Side-chain replacements in a minibinder against an abortive infection protein

The target is an abortive infection bacteriophage resistance protein from Pasteurellaceae, or possibly one domain of it: MYKLYIFDKKLRLLLLDIIERLEINIRTIIAHEIAKQFNIDENTLRNWLNEINIIRNLSAHHSRVWNKSFTDIAIPDFSNPNLSKFKKANAYFSKVALEQKARSRIFGRIAVLWYLVSQTSKNYHWLDKFGELLKDFPDVPNAKIELMGISDSNLALIYNS

The starting design is a 63-residue minibinder: HLDAGLSPEERDAAFNVRINSLKEILDIQKELKQTPPGDTARRARLERRLQGYIDRFEASFNV

Predicted structure:
């Protein structure tokens, strides 16, 4: 159990880092329509900010995140004509398919955070650091990386990034 | 380092101001899209409120 505590602590530090980057990036674009800059609608971004608030609070207050269950994070239904116009978000979430298991776990938040930061950060290698952390996932009883909500296809995308 | 020199409680407060201000900004920007260009009085009120929340968001970075 100590190895899972250390893994979770490193994960919380990575989450705080990408959230801080997002705050800085939003500060740069605040004079523009924020949701437009992220290629999503205002309601989706508002819902995502609520989820990010939860993750920041857990990460900053020494709370376990790696296997925690959450309410499903909302991902736009891009078959809807009003949403299919968001081509960048549509392309990203078509590759990073978030099934219900992912949307109810930390990986749904990670995928959203990375989407938001990667729209405005070109030389930020957070996903590589996250991939390195996953390679150190501890071999202890009843701990499986799938409890984070990560599928095999998600792992392939992270490692080939 | 964002929020360097702030206590944990001050960092929490700054983050809460940022999140709450951003939610209000999003709500106002959505309402501006739904407000006709000719409704200048309503647009002016919305733009003043928008600037107020932008100022709060920006101020949260300068303790």
């Amino acid at each position: 159990m100590y190895k899972l505590y250390i893994f979770d602590k490193k994960l919380r530090l990575l989450l705080l880092d990408i959230i801080e980057r997002l705050e800085i990036n939003i500060r740069t674009i605040i004079a523009h329509e924020i949701a437009k800059q992220f290629n999503i609608d205002e309601n989706t971004l508002r819902n995502w900010l609520n989820e990010i608030n939860i993750i920041r609070n857990l990460s900053a207050h020494h709370s376990r995140v790696w296997n925690k269950s959450f309410t499903d994070i909302a991902i736009p239904d891009f078959s809807n004509p009003n949403l299919s116009k968001f081509k960048k978000a549509n392309a990203y979430f078509s590759k990073v398919a978030l099934e219900q298991k992912a949307r109810s776990r930390i990986f749904g938040r990670i995928a959203v955070l990375w989407y938001l930061v990667s729209q405005t950060s070109k030389n930020y290698h957070w996903l590589d650091k996250f991939g390195e952390l996953l390679k150190d996932f501890p071999d202890v009883p009843n701990a499986k990386i799938e409890l984070m909500g990560i599928s095999d296809s998600n792992l392939a995308l992270i490692y080939n990034s | 380092h964002l929020d360097a020199g702030l206590s944990p409680e001050e960092r929490d407060a700054a983050f809460n101001v940022r999140i709450n201000s951003l939610k209000e900004i999003l709500d106002i920007q959505k309402e501006l899209k739904q407000t006709p260009p000719g409704d200048t009085a309503r647009r002016a009120r919305l733009e003043r409120r928008l600037q107020g929340y932008i100022d709060r968001f920006e101020a949260s970075f300068n303790v």

The site is largely helical and mixes hydrophobic and charged surface. The target's I26, I30, L45 and L49 offer nonpolar contacts, flanked by acidic E20, E23, E33 and E42, basic R27, R46 and R56, and the amides of N50 and N53. A target loop spanning residues 30 to 33 also exposes backbone for hydrogen bonding. The binder lays its first helix along the site, while its second helix meets the target around E23, R27 and I30. Nothing here was measured in a lab: the structures and the effects of the replacements are all computed. Each trial is made on the current lead, initially the starting design, and compared with it.

Trial 1 makes R18Q/I19V/D27N in the first helix. The binder's R18 forms a salt bridge with target E23, its I19 rests against target N53, and its D27 pairs with target R46. The variant comes out far behind in the prediction. The model cannot place it reliably, so there are no new contacts to read. Neutralizing two salt-bridge partners while shortening a hydrophobic side chain could well be costly, but the three effects cannot be separated.

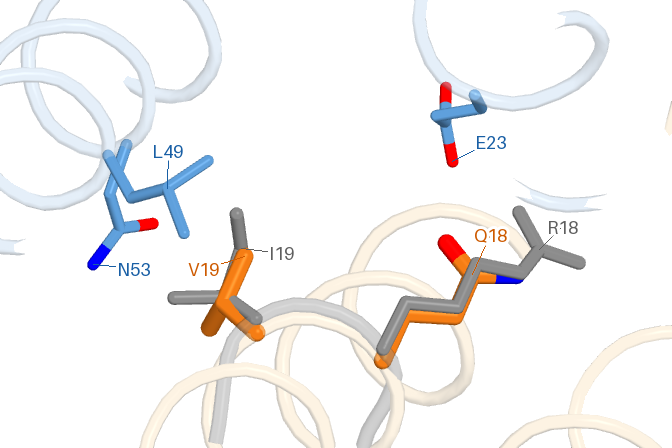
Binder replacements R18Q and I19V, laid onto the earlier design's pose near target E23, L49 and N53, with old side chains gray, new ones orange and target residues blue. In every panel, a dashed line is a polar contact in that particular model; the discussion ignores those that don't recur across predictions.

Trial 2 is D27G alone, removing the aspartate that lies against target R46 and forms a salt bridge with it. The modelled interaction gets weaker. Glycine only grazes R46, and the charge pair is gone. That loss is the likely cause, although glycine also tends to destabilize a helix, which may contribute.

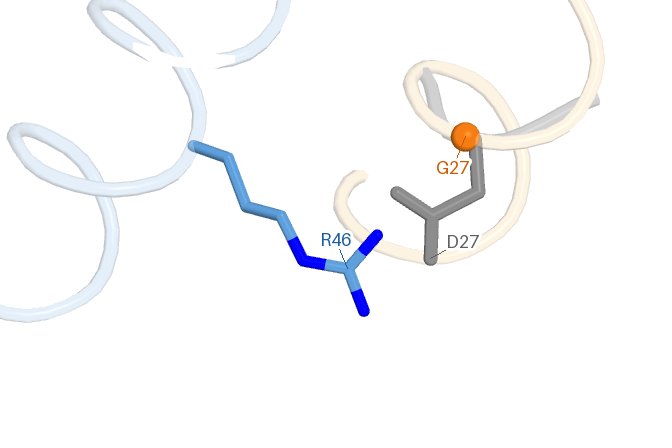
Binder replacement D27G beside target R46.

Trial 3 combines Q29R/E58R/V63P. The binder's Q29 hydrogen-bonds to the backbone of target H32 and I34, E58 in the second helix makes a salt bridge with target R27, and the terminal V63 has no lasting contact. This design scores above the starting one and becomes the current lead, with all three replacements carried forward. R29 keeps the bond to the H32 backbone and leans against target E33, R58 lies on target I30, and P63 stays off the interface. Arginine plausibly suits this loop because it combines a long aliphatic stem with a tip rich in hydrogen-bond donors, but this trial cannot assign the gain to any one change.

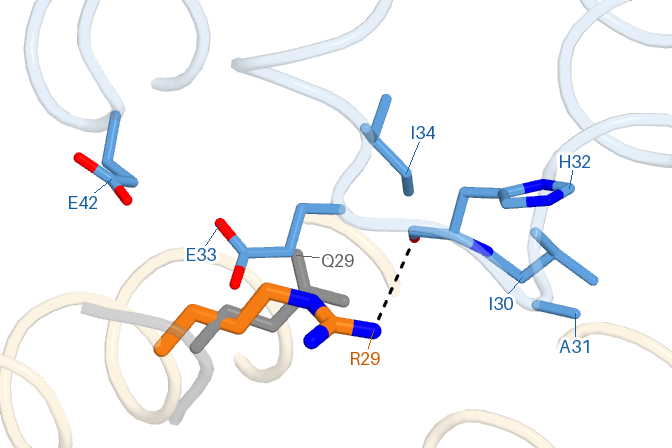
Binder replacement Q29R with target I30, A31, H32, E33, I34 and E42.

Trial 4 introduces K23L/K33R/F61Q. The binder's K23 lies along target R46, despite their like charges, and hydrogen-bonds to target N50. Its K33 pairs with target E42, and its F61 covers target E23 and R27. The result scores far below the current lead, and no dependable arrangement of the complex emerges. Leucine cannot make the N50 bond and glutamine lacks the broad face of a ring, so either might matter. Even the charge-preserving K33R cannot be cleared.

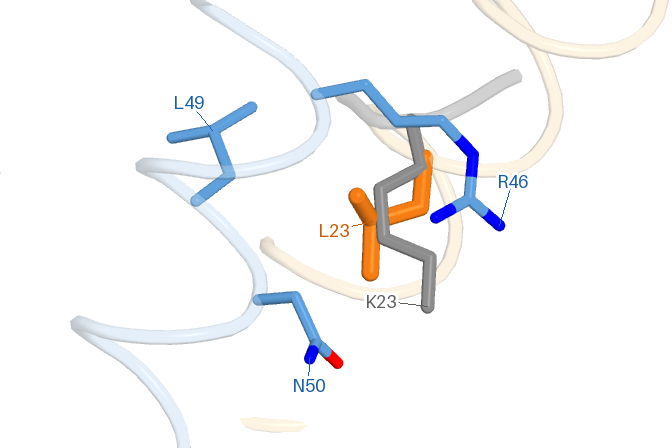
Binder replacement K23L near target R46, L49 and N50.

Trial 5 is K30A. The binder's lysine touches target E42 and N43 and donates a hydrogen bond to N43. The modelled interaction gets much stronger, and this variant takes over as the current lead. Alanine still touches E42. Nearby, the binder's I25 regains a contact with target I30 that it lost in trial 3, and R29 adds a hydrogen bond to the backbone of target A31. A small, helix-favoring residue may let this end of the helix seat better, which would outweigh the hydrogen bond that the flexible lysine supplied.

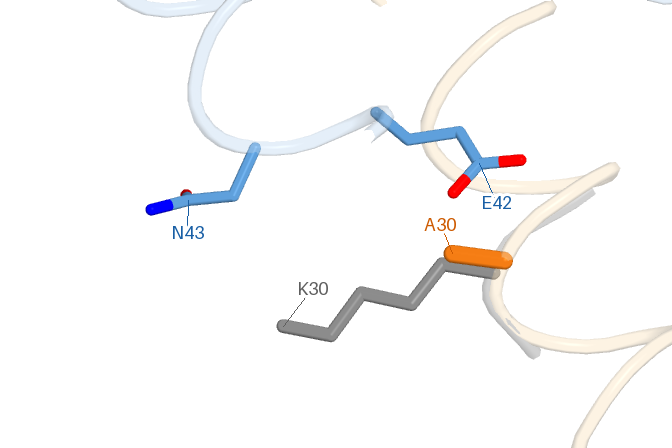
Binder replacement K30A beside target E42 and N43.

Trial 6 brings together F15Y/K33L/F57Y. The binder's F15 sits among target I19, E23, N53 and R56, its K33 bridges to target E33 and E42, and its F57 lies over target I26, R27 and I30. In the prediction, the variant falls well behind. Y15 loses target I19, and L33 gives up both salt bridges and scarcely reaches E42. Y57 hydrogen-bonds to the backbone of target R27 but leaves both isoleucines. Losing hydrophobic contact and charge pairing together probably explains the drop, in unknown proportions.

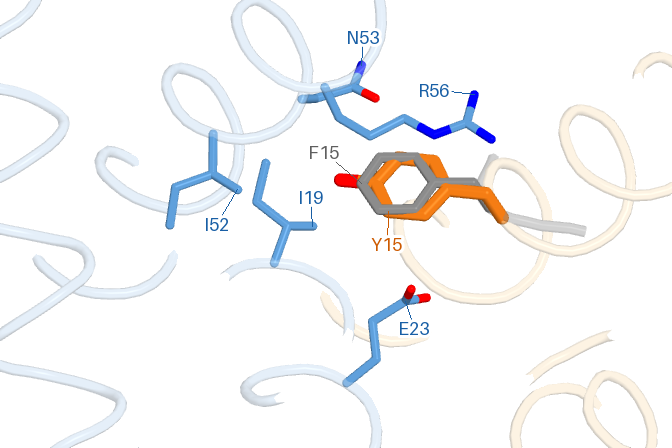
Binder replacement F15Y among target I19, E23, I52, N53 and R56.

Trial 7 makes L22V/K33E/F57Y. The binder's L22 spans target I26 and L49, while K33 again starts from its two salt bridges and F57 from its seat on target I26, R27 and I30. The design scores far below the current lead. V22 reaches only L49, and E33 of the binder now puts a negative charge close to target E42. This time Y57 keeps the phenylalanine's contacts and bonds to the backbone of target E23. Charge repulsion and the shorter reach of valine are reasonable suspects, though neither is tested alone.

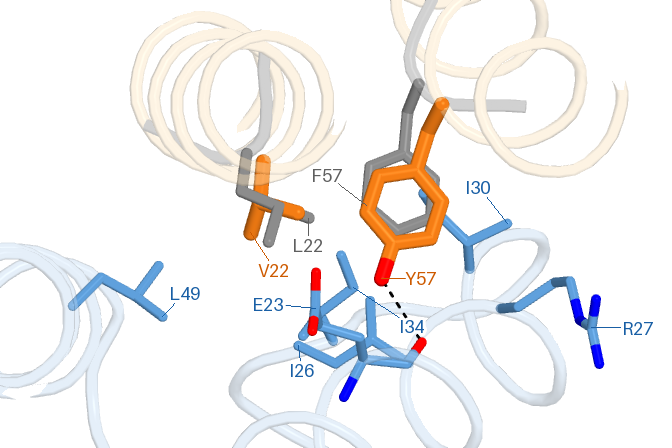
Binder replacements L22V and F57Y with target E23, I26, R27, I30, I34 and L49.

Trial 8 is F15Y/A30Y/F61M. It alters the binder's ring between target I19 and R56, the alanine against target E42, and the ring over target E23 and R27. The modelled interaction is much weaker, and the binder's position is too uncertain to interpret. A bulky tyrosine might crowd the spot where alanine helped, but changes to two interface phenylalanines offer other explanations.

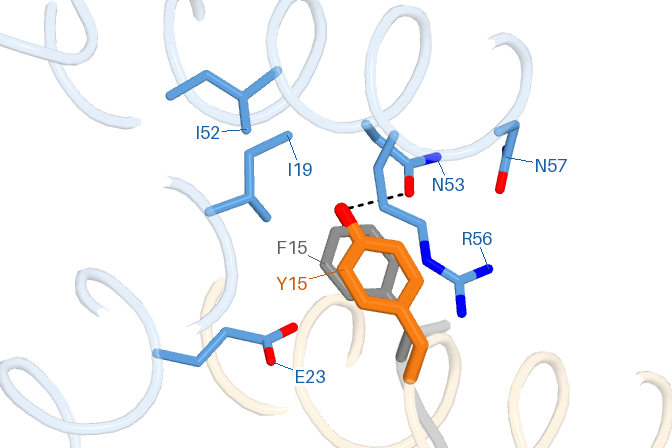
Binder replacement F15Y near target I19, E23, I52, N53, R56 and N57.

Trial 9 is R58E, which returns the binder's arginine on target I30 to the original glutamate. It comes out behind in the prediction. The salt bridge with target R27 reappears, but position 58 no longer touches I30. The binder's R29 also loses its bond to the target A31 backbone, and F61 loses target E23. This isolates one of the trial 3 changes, in the newer background, and suggests that contact with I30 and the seating that accompanies it are worth more than an obvious charge pair.

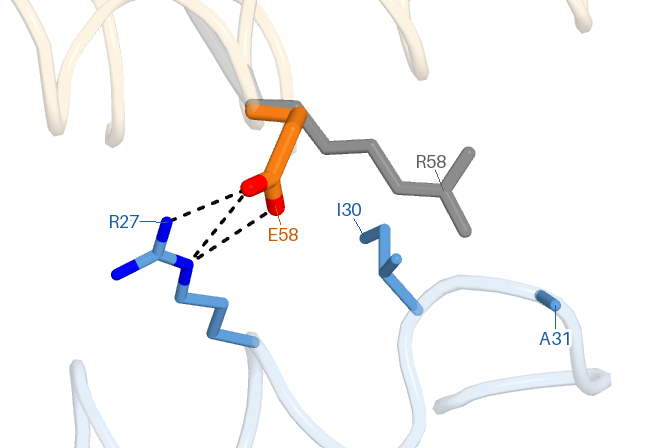
Binder replacement R58E with target R27, I30 and A31.

Trial 10 combines I19V/L22I/A30E. In the current lead, these binder positions touch target N53, target I26 and L49, and target E42, respectively. The variant scores well below it. V19 leaves N53 and just brushes L49, whereas I22 keeps both partners and adds target I34. E30 brings its carboxylate close to that of target E42. Repulsion there and the lost N53 contact could each contribute, and the extra contact at position 22 does not rescue the combination.

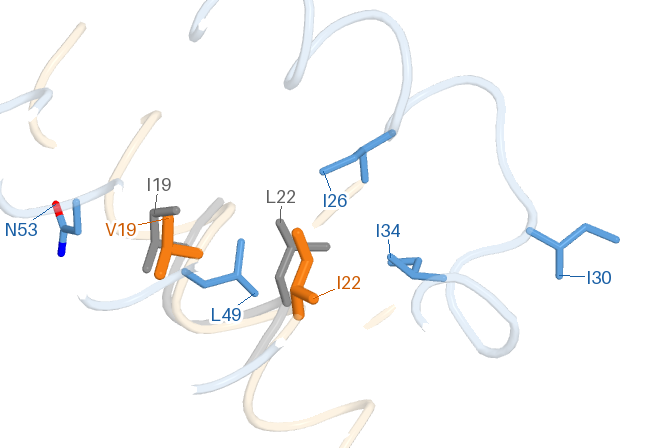
Binder replacements I19V and L22I near target I26, I30, I34, L49 and N53.

Trial 11 changes only the binder's isoleucine against target N53, with I19T. The modelled interaction weakens sharply. Threonine does hydrogen-bond to N53, but farther along the helix the binder's I25 loses target I30 and A30 loses target E42. The position seems to need nonpolar bulk to seat the helix, even though its partner is polar. The two designs containing the smaller valine are consistent with that reading.

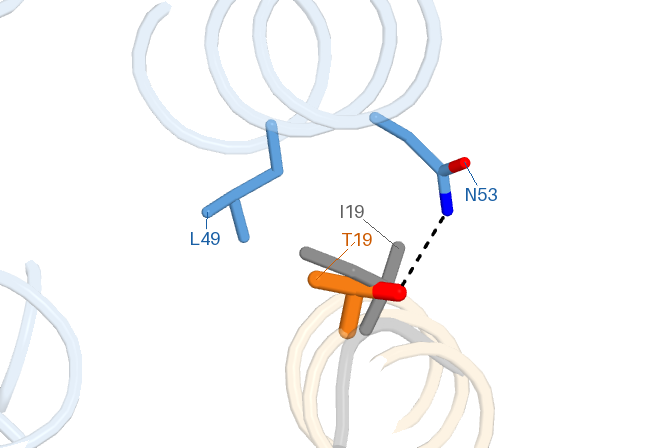
Binder replacement I19T beside target L49 and N53.

Trial 12 is K23N, replacing the binder lysine that runs beside target R46 and bonds to target N50. The design lands far behind in the prediction. Asparagine keeps both contacts and removes the like-charge pairing, so the local contacts do not explain the result. The binder's A30 does lose target E42, and perhaps asparagine's shorter reach or poorer helix propensity disturbs the fit.

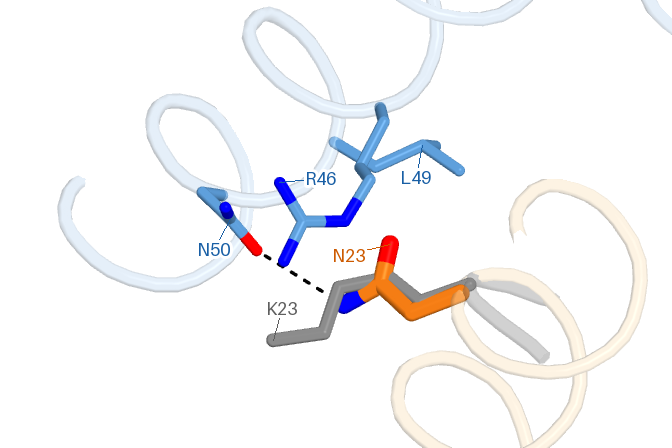
Binder replacement K23N with target R46, L49 and N50.

Trial 13 reverses a charge with R11E, at a binder position that has only a glancing contact with target R56. It scores far below the current lead, with no trustworthy placement on the target. So slight a contact does not account for this, particularly as glutamate might be expected to suit a nearby arginine. The original residue could instead be supporting the binder's own helix or its overall charge balance.

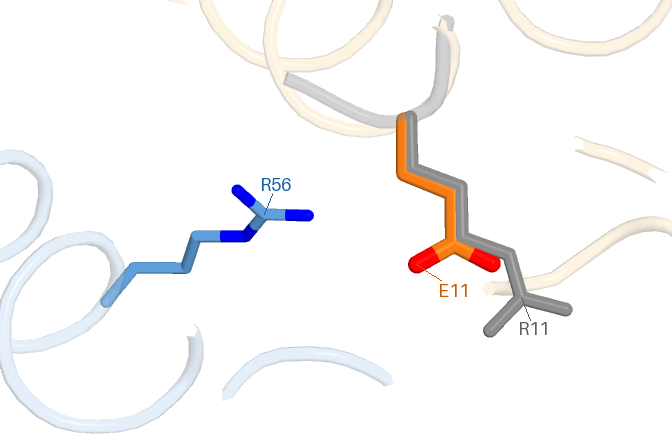
Binder replacement R11E near target R56.

Trial 14 makes R11W/F15Y/L26A. Besides the peripheral R11 and the F15 ring beside target I19 and N53, it changes the binder's L26, which nestles among target E42, L45 and R46. The modelled interaction gets much weaker, and the complex is again poorly defined. Alanine would probably leave a gap where leucine sat, but the other two positions are also altered in earlier unfavorable designs, so the cause remains open.

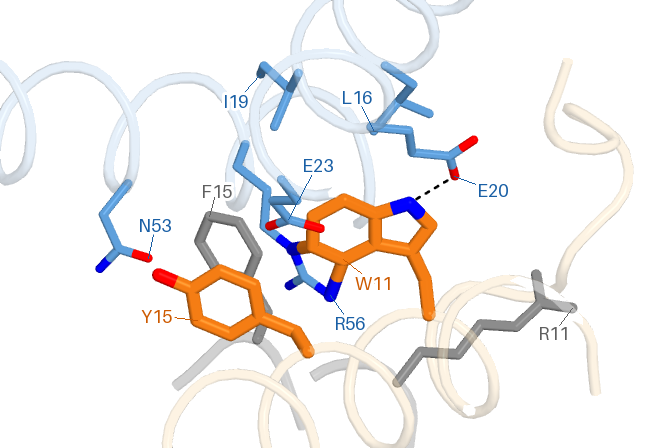
Binder replacements R11W and F15Y with target L16, I19, E20, E23, N53 and R56.

Trial 15 is F61Y, adding a hydroxyl to the binder ring that lies across target E23 and R27. The variant comes out a long way behind in the prediction. Tyrosine retains both contacts and gains a hydrogen bond to the E23 backbone, which leaves the drop without a clear structural cause. Accommodating the hydroxyl may cost more than its bond returns.

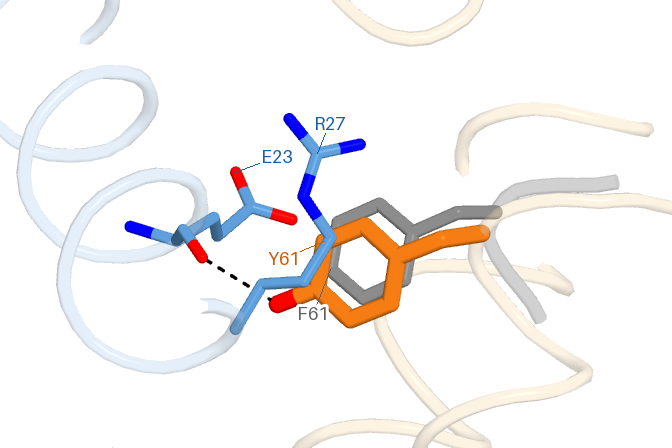
Binder replacement F61Y beside target E23 and R27.

Trial 16 is F57W, enlarging the binder ring on target I26, R27 and I30. It scores below the current lead. Tryptophan keeps I26 and R27 but trades I30 for target A31. The binder's I25 also loses I30, and R29 loses its A31 backbone bond and its contact with target E33. The larger ring appears to disturb how the neighboring side chains fit around the target loop.

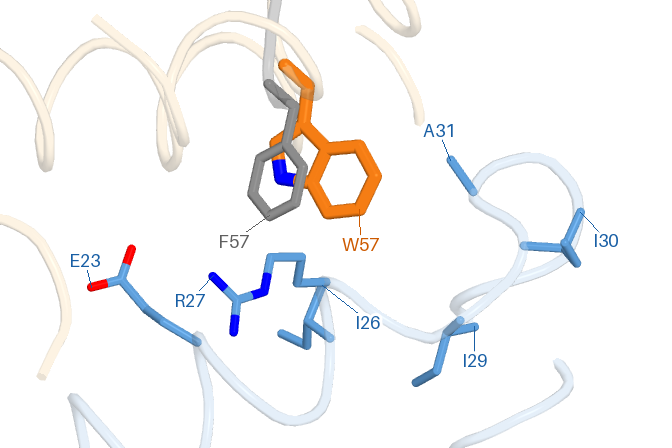
Binder replacement F57W with target E23, I26, R27, I29, I30 and A31.

Trial 17 is N16Q, lengthening a binder amide that only skims target N53. The prediction is essentially unchanged, and the current lead stays. Glutamine makes marginal contact with target N53 and N57, so this edge position probably contributes little with either amide.

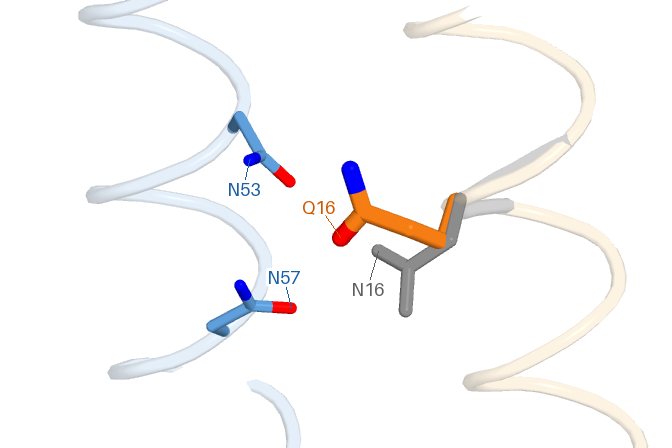
Binder replacement N16Q near target N53 and N57.

The best design overall is the one from trial 5, carrying Q29R/K30A/E58R/V63P. It scores far above the start, and its interface is predicted with confidence: HLDAGLSPEERDAAFNVRINSLKEILDIRAELKQTPPGDTARRARLERRLQGYIDRFRASFNP

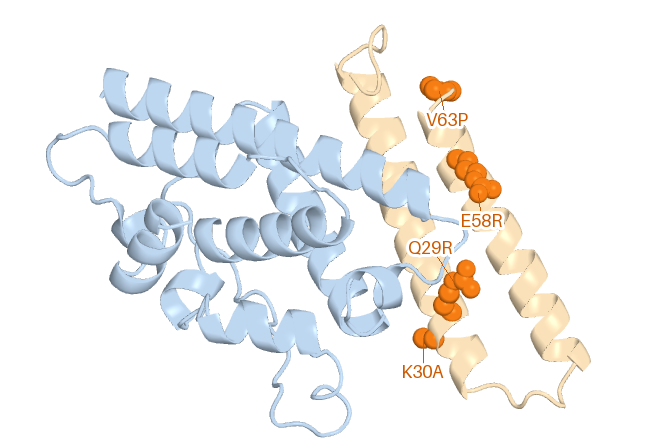
The whole final complex, with the target pale blue, the binder pale orange and the side chains that differ from the start shown as orange spheres.

Against this target, the predictions favor a well-seated first helix with nonpolar side chains at binder positions 15, 19, 22 and 26, and phenylalanines at 57 and 61 in the second helix. Single replacements support I19, F57 and F61, while the case for F15, L22 and L26 rests on their contacts and on combined changes. Target I30 is best surrounded, here by the binder's I25, I54, F57 and R58. Position 30 of the binder does best with a small alanine, and R29 supplies hydrogen bonds to the target loop, though its own benefit is not isolated.

Around this core, the favored design pairs binder D27 with target R46, D12 with target R56, R18 with target E23, and K33 with target E33 and E42. Of these, only D27 is tested alone. The predictions also favor keeping the binder's R11 and K23, although their contacts do not show why, while position 16 accepts either amide. They argue against shrinking the hydrophobic side chains, enlarging or hydroxylating the rings and, more tentatively, placing acids near target E42. A new hydrogen bond or salt bridge is no guarantee of a stronger modelled interaction here, especially when it costs nonpolar contact.